Client: The target is an EH domain-containing protein from a bony vertebrate. Its sequence is: PLCVILFVFVQLSNGNAAYEHYYRQLDPANTGKISAGDAAQFLKKSGLSDSTLGKIWDLADSDRKGYLDKRGFFIALRLVASAQGGNDISRNSLNKNVPAPKFVSVKL

My starting minibinder, 68 residues long, is: EDDDDDDDDDDDEAAASGSAKSLLIIINKRIIRRIKRSRGGNSPDAKRRISLYKQQIAQLKAELANDQ

In silico complex, binder last:
């Protein structure tokens, strides 16, 4: 069968190329890992409060590893976009159709 | 009343609140809380993981103090 992992990324991004674009900015070597420091610096540009971003991290880093893999990063992007639209941060936010998130000083 | 005198500048970190280190401290605190509330939260492995995150928090706080 086809690789289910690739299909998951399309589902998480709703096919929006911005998600892959942001990921490549943070992991240009395609190591599969984004450090917590790099992710935190990037996520702060969303304009969301630290409390909200902490909740987003909880859902994105479900294994509590202290870094994000690509799947976790896409989850974080969806949650940022949902929060920017005024929605509560919850597991149900992963099922909503949301636009790409916006980040200050980050060009697509 | 003026008995509440801990309001000097806890909120005066607007410039510092833009720091990624502040977010990292919050992230680590939330990870610790989730480990403690999980079924294995008192296990030796859980205690080791919590200790590592506490060490990182202390390091981040020290770095924030130096950055002002």

Where does it sit?

Consultant: Its second helix lies across a nonpolar patch formed by target Ala36, Gly37, Ala40, Leu53 and Trp57, bordered by the charged Lys44, Asp50, Asp58 and Arg64. Every structure and binding effect here is a computer prediction, not a measurement.

Client: Take each mutant against the incumbent, the best design so far. What about binder replacement Asn28Tyr? Asn28 has no lasting target contact.

Consultant: This is expected to be a stronger binder and becomes the incumbent. Tyr28 rests against target Ala36, probably because its ring reaches farther. Binder Ile31 also gains contact with target Trp57, and binder Arg34 with target Ser62.

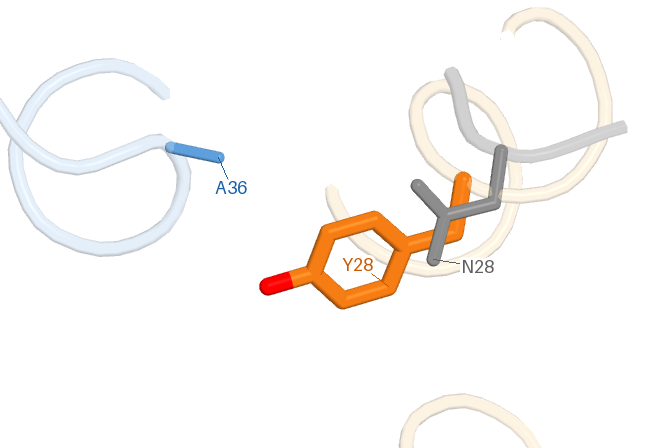
Asn28Tyr beside target Ala36, with the old side chain gray, the new one orange and the target residue blue. Each close-up shows one of several predicted models, with close polar atoms joined by dashes; the text goes by what most predictions agree on, which may be fewer bonds.

Client: And Leu24Ala + Arg30Glu + Ile31Leu? Leu24 covers target Ala36, Gly37 and Ala40, Arg30 forms a salt bridge with target Asp58, and Ile31 touches target Trp57.

Consultant: A much weaker binder is expected, with no reliable placement on the target. Putting a carboxylate near Asp58 and shrinking Leu24 could both hurt, but the three effects cannot be separated.

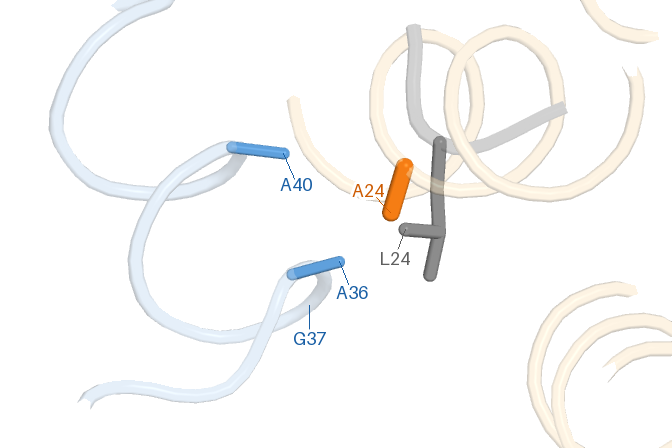
Leu24Ala with target Ala36, Gly37 and Ala40.

Client: How about Arg34Tyr + Ser38Thr? Arg34 pairs with target Asp58 and hydrogen-bonds to the target backbone at Asp61 and Ser62. Ser38, in a loop, grazes target Arg64.

Consultant: Predicted binding is about the same, so the incumbent stays. Tyr34 keeps only target Arg64, and Thr38 has no regular partner. Relief of repulsion between the two arginines may offset the lost polar bonds.

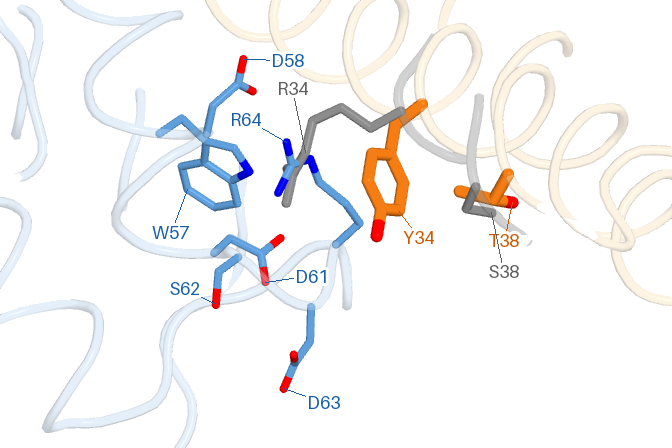
Arg34Tyr + Ser38Thr with target Asp58, Asp61, Ser62 and Arg64.

Client: What of Ile27Phe + Lys29Gly + Ile31Asn, all on the second helix? Both isoleucines touch target Trp57, while Lys29 stays clear.

Consultant: The mutant is expected to be a stronger binder, and all three replacements carry forward. Phe27 spreads over target Ala40, Leu53, Gly54 and Trp57, with its backbone hydrogen-bonded to that tryptophan. Asn31 hydrogen-bonds to target Trp57 and Asp61, and Gly29 remains unengaged. Fuller packing and better polar pairing plausibly help, though no single replacement can claim the gain.

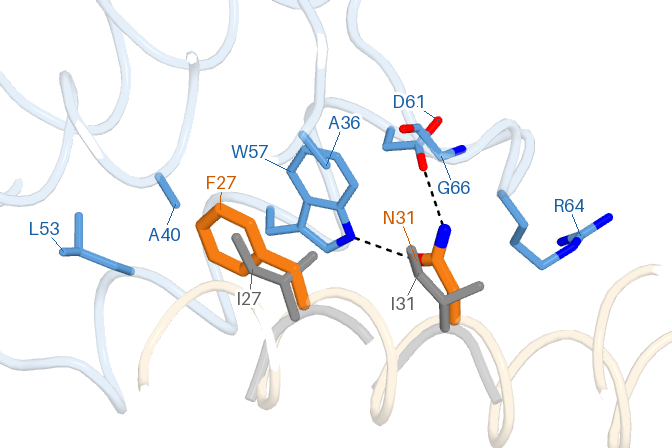
Ile27Phe + Ile31Asn with target Ala40, Leu53, Trp57 and Asp61.

Client: And Leu24Glu + Asn31Arg? Leu24 now lies on target Ala36 and Gly37, and Asn31 makes those hydrogen bonds.

Consultant: That is expected to be a much weaker binder. Glu24 keeps the same neighbours. Arg31 forms a salt bridge with target Asp61 but loses Trp57, and binder Phe27 loses its bond to that tryptophan too. Arginine may be too long here.

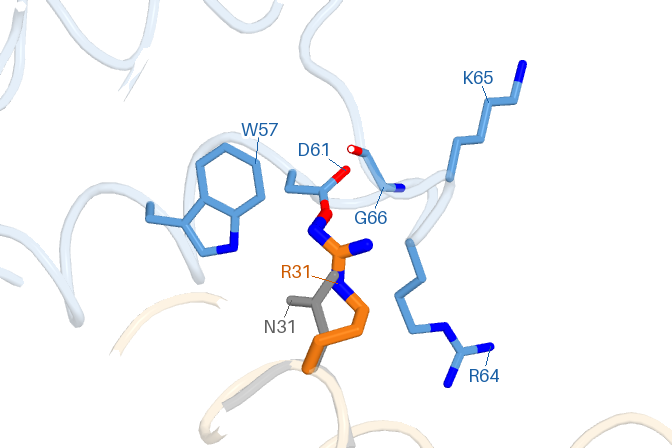
Asn31Arg with target Trp57, Asp61 and Arg64.

Client: What about Leu24Glu + Tyr53Phe? Leu24 sits as before. Binder Tyr53, on the third helix, hydrogen-bonds to the target backbone at Arg64, Lys65 and Gly66.

Consultant: A stronger binder is expected, making this the incumbent. Glu24 adds a hydrogen bond to the backbone of target Gly37, while Phe53 leans on target Lys65 and Gly66. Either could help. Glu24 appears acceptable, which points to Arg31 in the previous loss.

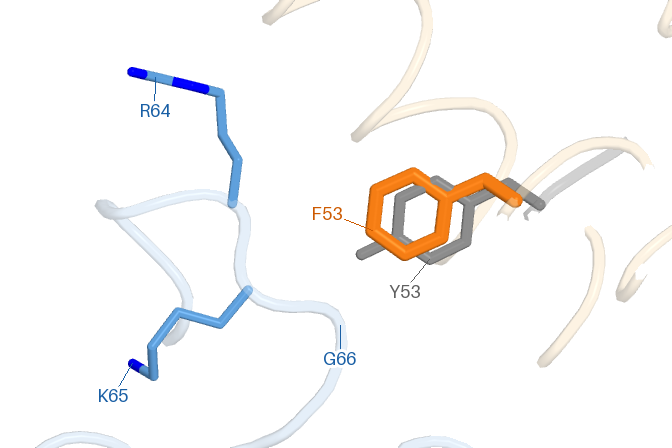
Tyr53Phe with target Arg64, Lys65 and Gly66.

Client: And Ser17Ile, on the first helix, where the serine has no settled target contact?

Consultant: It is expected to bind about equally and is not kept. Ile17 also stays off the target, so its nonpolar surface probably has nothing to cover.

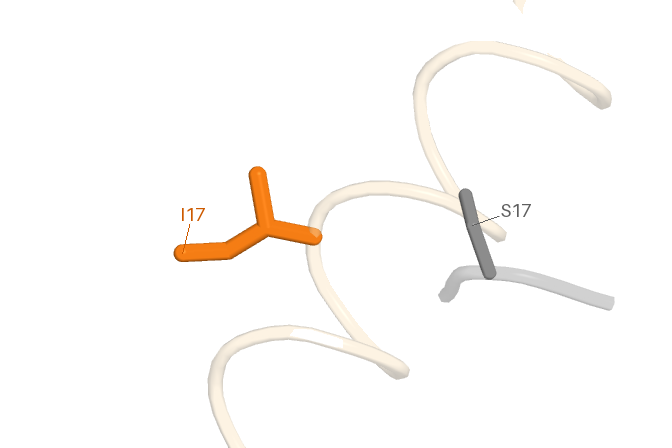
Ser17Ile, with the old binder laid onto the new pose and no target residue nearby.

Client: What about Asp11Glu, in the binder's acidic loop, also out of contact?

Consultant: Expected binding hardly moves, and Asp11 stays. Glutamate preserves the charge and finds no partner either.

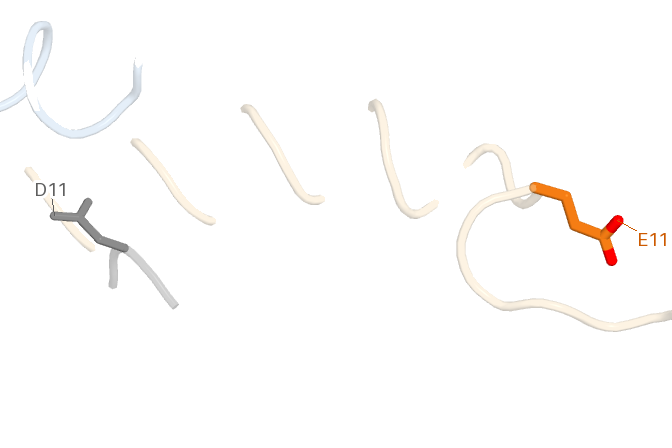
Asp11Glu, with the old binder overlaid on the new pose and no target residue in range.

Client: And Ala15Ile + Phe27Trp? Ala15 is off the interface, while Phe27 covers target Ala40, Leu53, Gly54 and Trp57.

Consultant: This one is expected to be a weaker binder. Ile15 remains unengaged. Trp27 reaches target Ala36, Ala39 and Leu43, but trades packing against Leu53 and Gly54 for a hydrogen bond to the Leu53 backbone. The larger ring may fit less well despite touching more.

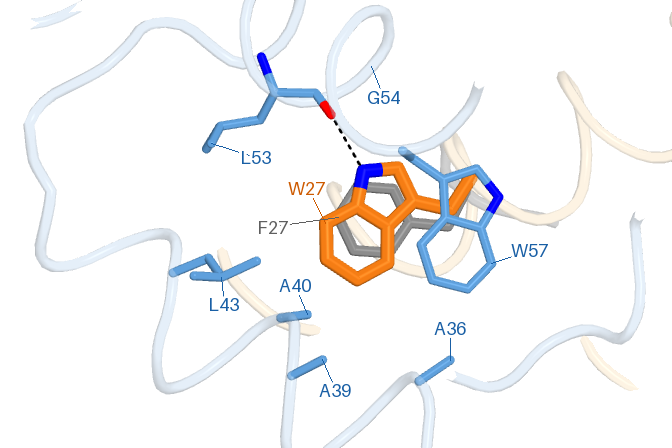
Phe27Trp with target Ala39, Leu43, Leu53 and Trp57.

Client: How does Arg30Tyr + Asn31Asp fare? Arg30 bonds to target Asp58 and the Gly54 backbone, and Asn31 to target Trp57 and Asp61.

Consultant: A comparable binder is expected, so neither is adopted. Tyr30 touches target Gly54 and Asp58 without those bonds. Asp31 keeps the Trp57 bond and pairs with target Arg64, but sits near the like-charged Asp61. Gains and losses may cancel.

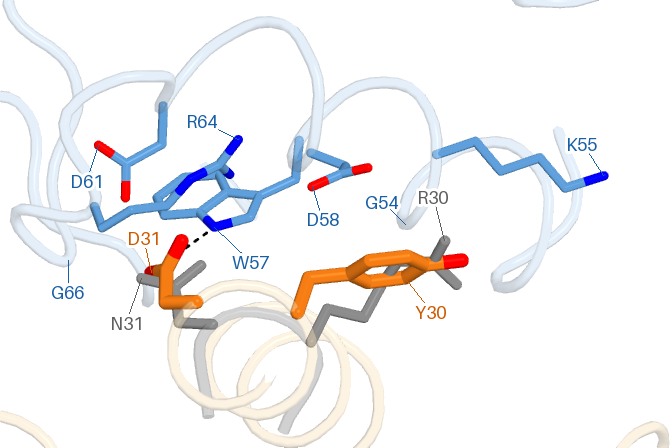
Arg30Tyr + Asn31Asp with target Trp57, Asp58, Asp61 and Arg64.

Client: And Asp8Glu + Ala20Val + Asn31Gln? Asp8 has no target partner, Ala20 touches target Gln41, and Asn31 links target Trp57 and Asp61.

Consultant: The result is expected to be a much weaker binder. Glu8 stays free, and Val20 adds target Ala40. Gln31 retains the Asp61 bond but loses the one to Trp57. Its extra length may be responsible, though valine's bulk could also matter.

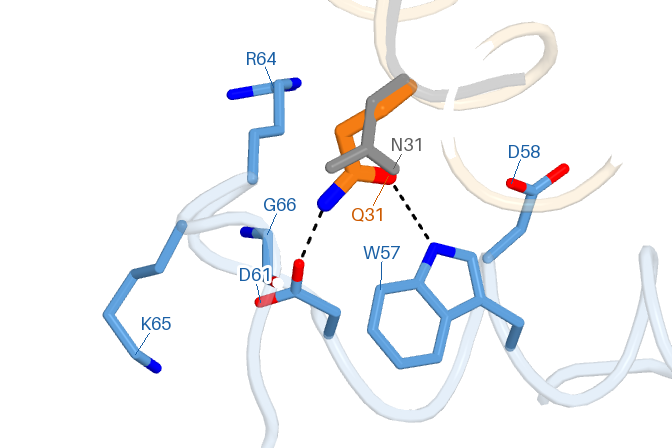
Asn31Gln with target Trp57, Asp61 and Arg64.

Client: What of Ala15Ile + Glu24Gln? Only Glu24 meets the target, touching Ala36 and bonding to the Gly37 backbone.

Consultant: Predicted binding is similar, and the incumbent holds. Gln24 keeps both neighbours without the hydrogen bond. Ile15 again makes no contact and seems harmless, implicating Trp27 in their earlier pairing.

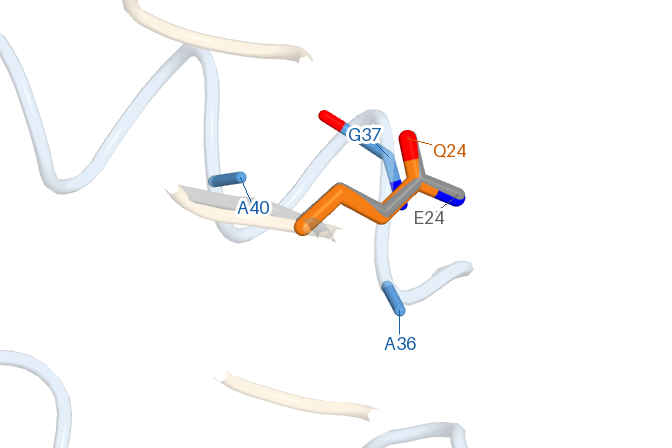
Glu24Gln with target Ala36, Gly37 and Ala40.

Client: And Arg33Lys? Arg33 only brushes target Asp58 from the second helix.

Consultant: No real change in binding is expected, so Arg33 remains. Lys33 keeps the charge and drops a contact that probably matters little.

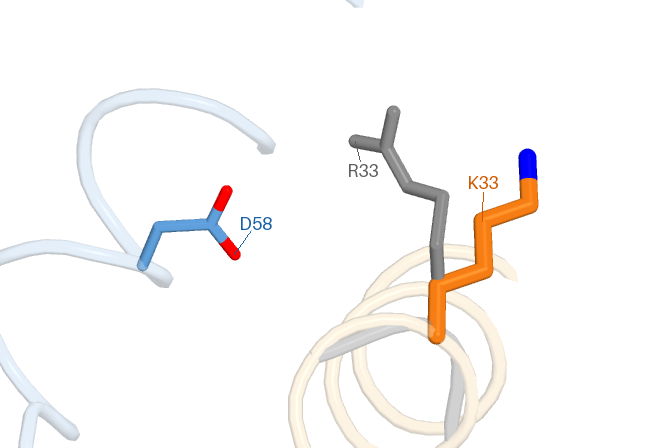
Arg33Lys with target Asp58.

Client: What about Glu24Gln alone, given glutamate's bond to target Gly37?

Consultant: It is expected to be an equivalent binder and is not retained. Gln24 still lies on target Ala36 and Gly37, suggesting that neither the charge nor the lost bond is essential.

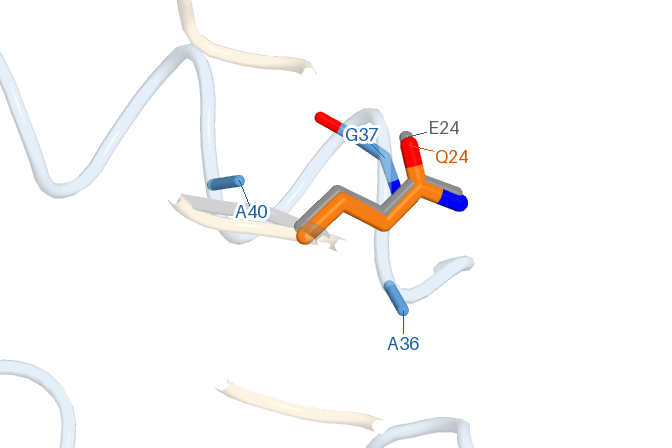
Glu24Gln beside target Ala36, Gly37 and Ala40.

Client: And Asn31Arg + Lys36Arg? Asn31 bonds to target Trp57 and Asp61, whereas binder Lys36 has no target partner.

Consultant: Here a much weaker binder is expected. Arg31 pairs with target Asp61 but loses Trp57, and binder Arg34 and Ile35 no longer pack against target Arg64. With Arg36 out of contact, position 31 is again the likelier cause.

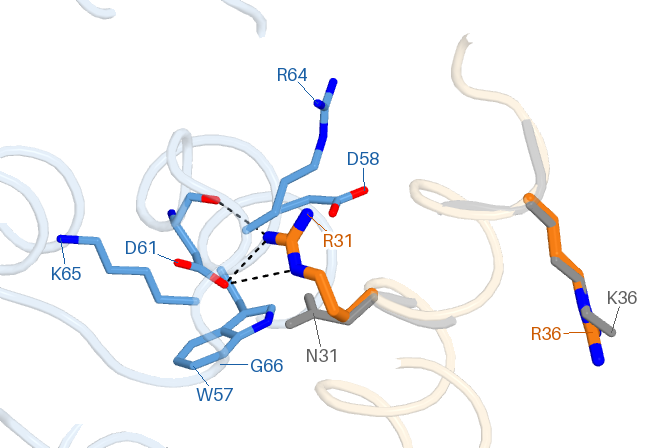
Asn31Arg + Lys36Arg with target Trp57, Asp61 and Arg64.

Client: How about Glu24Leu + Phe27Leu + Tyr28Val? Glu24 and Tyr28 touch target Ala36, and Phe27 fills the patch beside target Trp57.

Consultant: It is expected to be a weaker binder. Leu24 still covers target Ala36 and Gly37, but Leu27 loses target Leu53 and Gly54, and Val28 loses Ala36. The smaller side chains probably cannot replace the rings, though their separate costs are unknown.

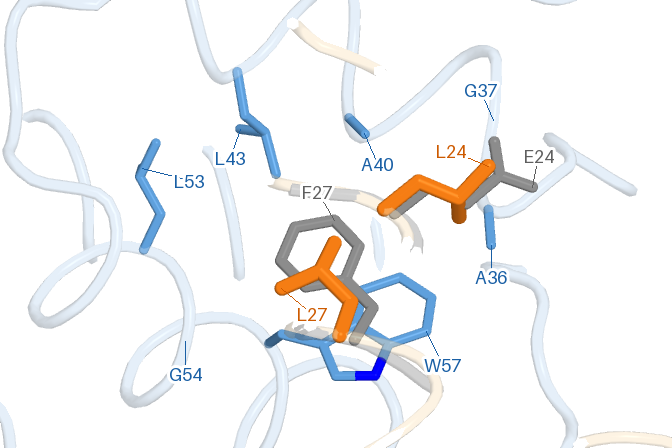
Glu24Leu + Phe27Leu with target Ala36, Gly37, Leu53 and Trp57.

Client: And Ala14Leu, at a first-helix position without target contact?

Consultant: Binding is expected to stay level, and Ala14 is kept. The longer side chain still finds no target partner.

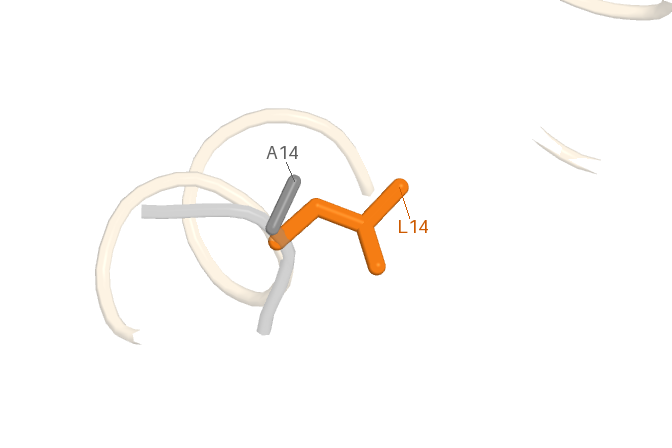
Ala14Leu, with no target residue close enough to draw.

Client: What about Ile26Val + Arg49Leu? Ile26 rests on target Asp50. Arg49, on the third helix, hydrogen-bonds to the target backbone at Asp63 and Arg64.

Consultant: A similar binder is expected, leaving the incumbent in place. Val26 only skims target Asp50 and Gly54, as Leu49 does target Arg64. The old contacts may be dispensable, or reduced repulsion from Arg64 may compensate.

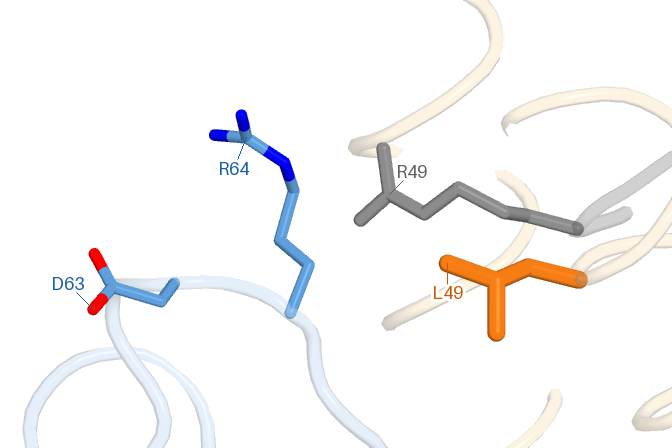
Arg49Leu with target Asp63 and Arg64.

Client: Which design is best overall?

Consultant: The one carrying Leu24Glu + Ile27Phe + Asn28Tyr + Lys29Gly + Ile31Asn + Tyr53Phe, expected to be a much stronger binder than the start. Its sequence is: EDDDDDDDDDDDEAAASGSAKSLEIIFYGRNIRRIKRSRGGNSPDAKRRISLFKQQIAQLKAELANDQ

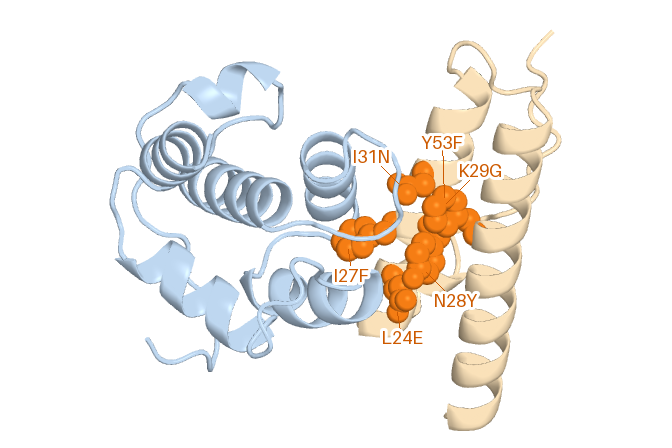
The final complex, with the target pale blue, the binder pale orange and side chains that differ from the start as orange spheres.

Client: So what does this target want from a binder?

Consultant: The predictions favor a helix with Phe27 on the nonpolar patch beside target Trp57, Tyr28 reaching target Ala36, and a short polar side chain at binder position 31 that hydrogen-bonds to Trp57. Asparagine suits that role, and aspartate is tolerated alongside Tyr30.

Around this core, binder Leu23 covers target Ala40 and Leu53, though no mutant tests it. Binder Arg30 and Arg34 pair with target Asp58, yet each can become tyrosine in the combinations seen. Binder position 24 accepts glutamate or glutamine, and Phe53 lies against the target's loop.

The predictions argue against longer arginine or glutamine at binder position 31, tryptophan or leucine at 27, and probably an acid at 30, although each warning comes from combined replacements. Changes tried in the binder's acidic loop and first helix bring no predicted gain.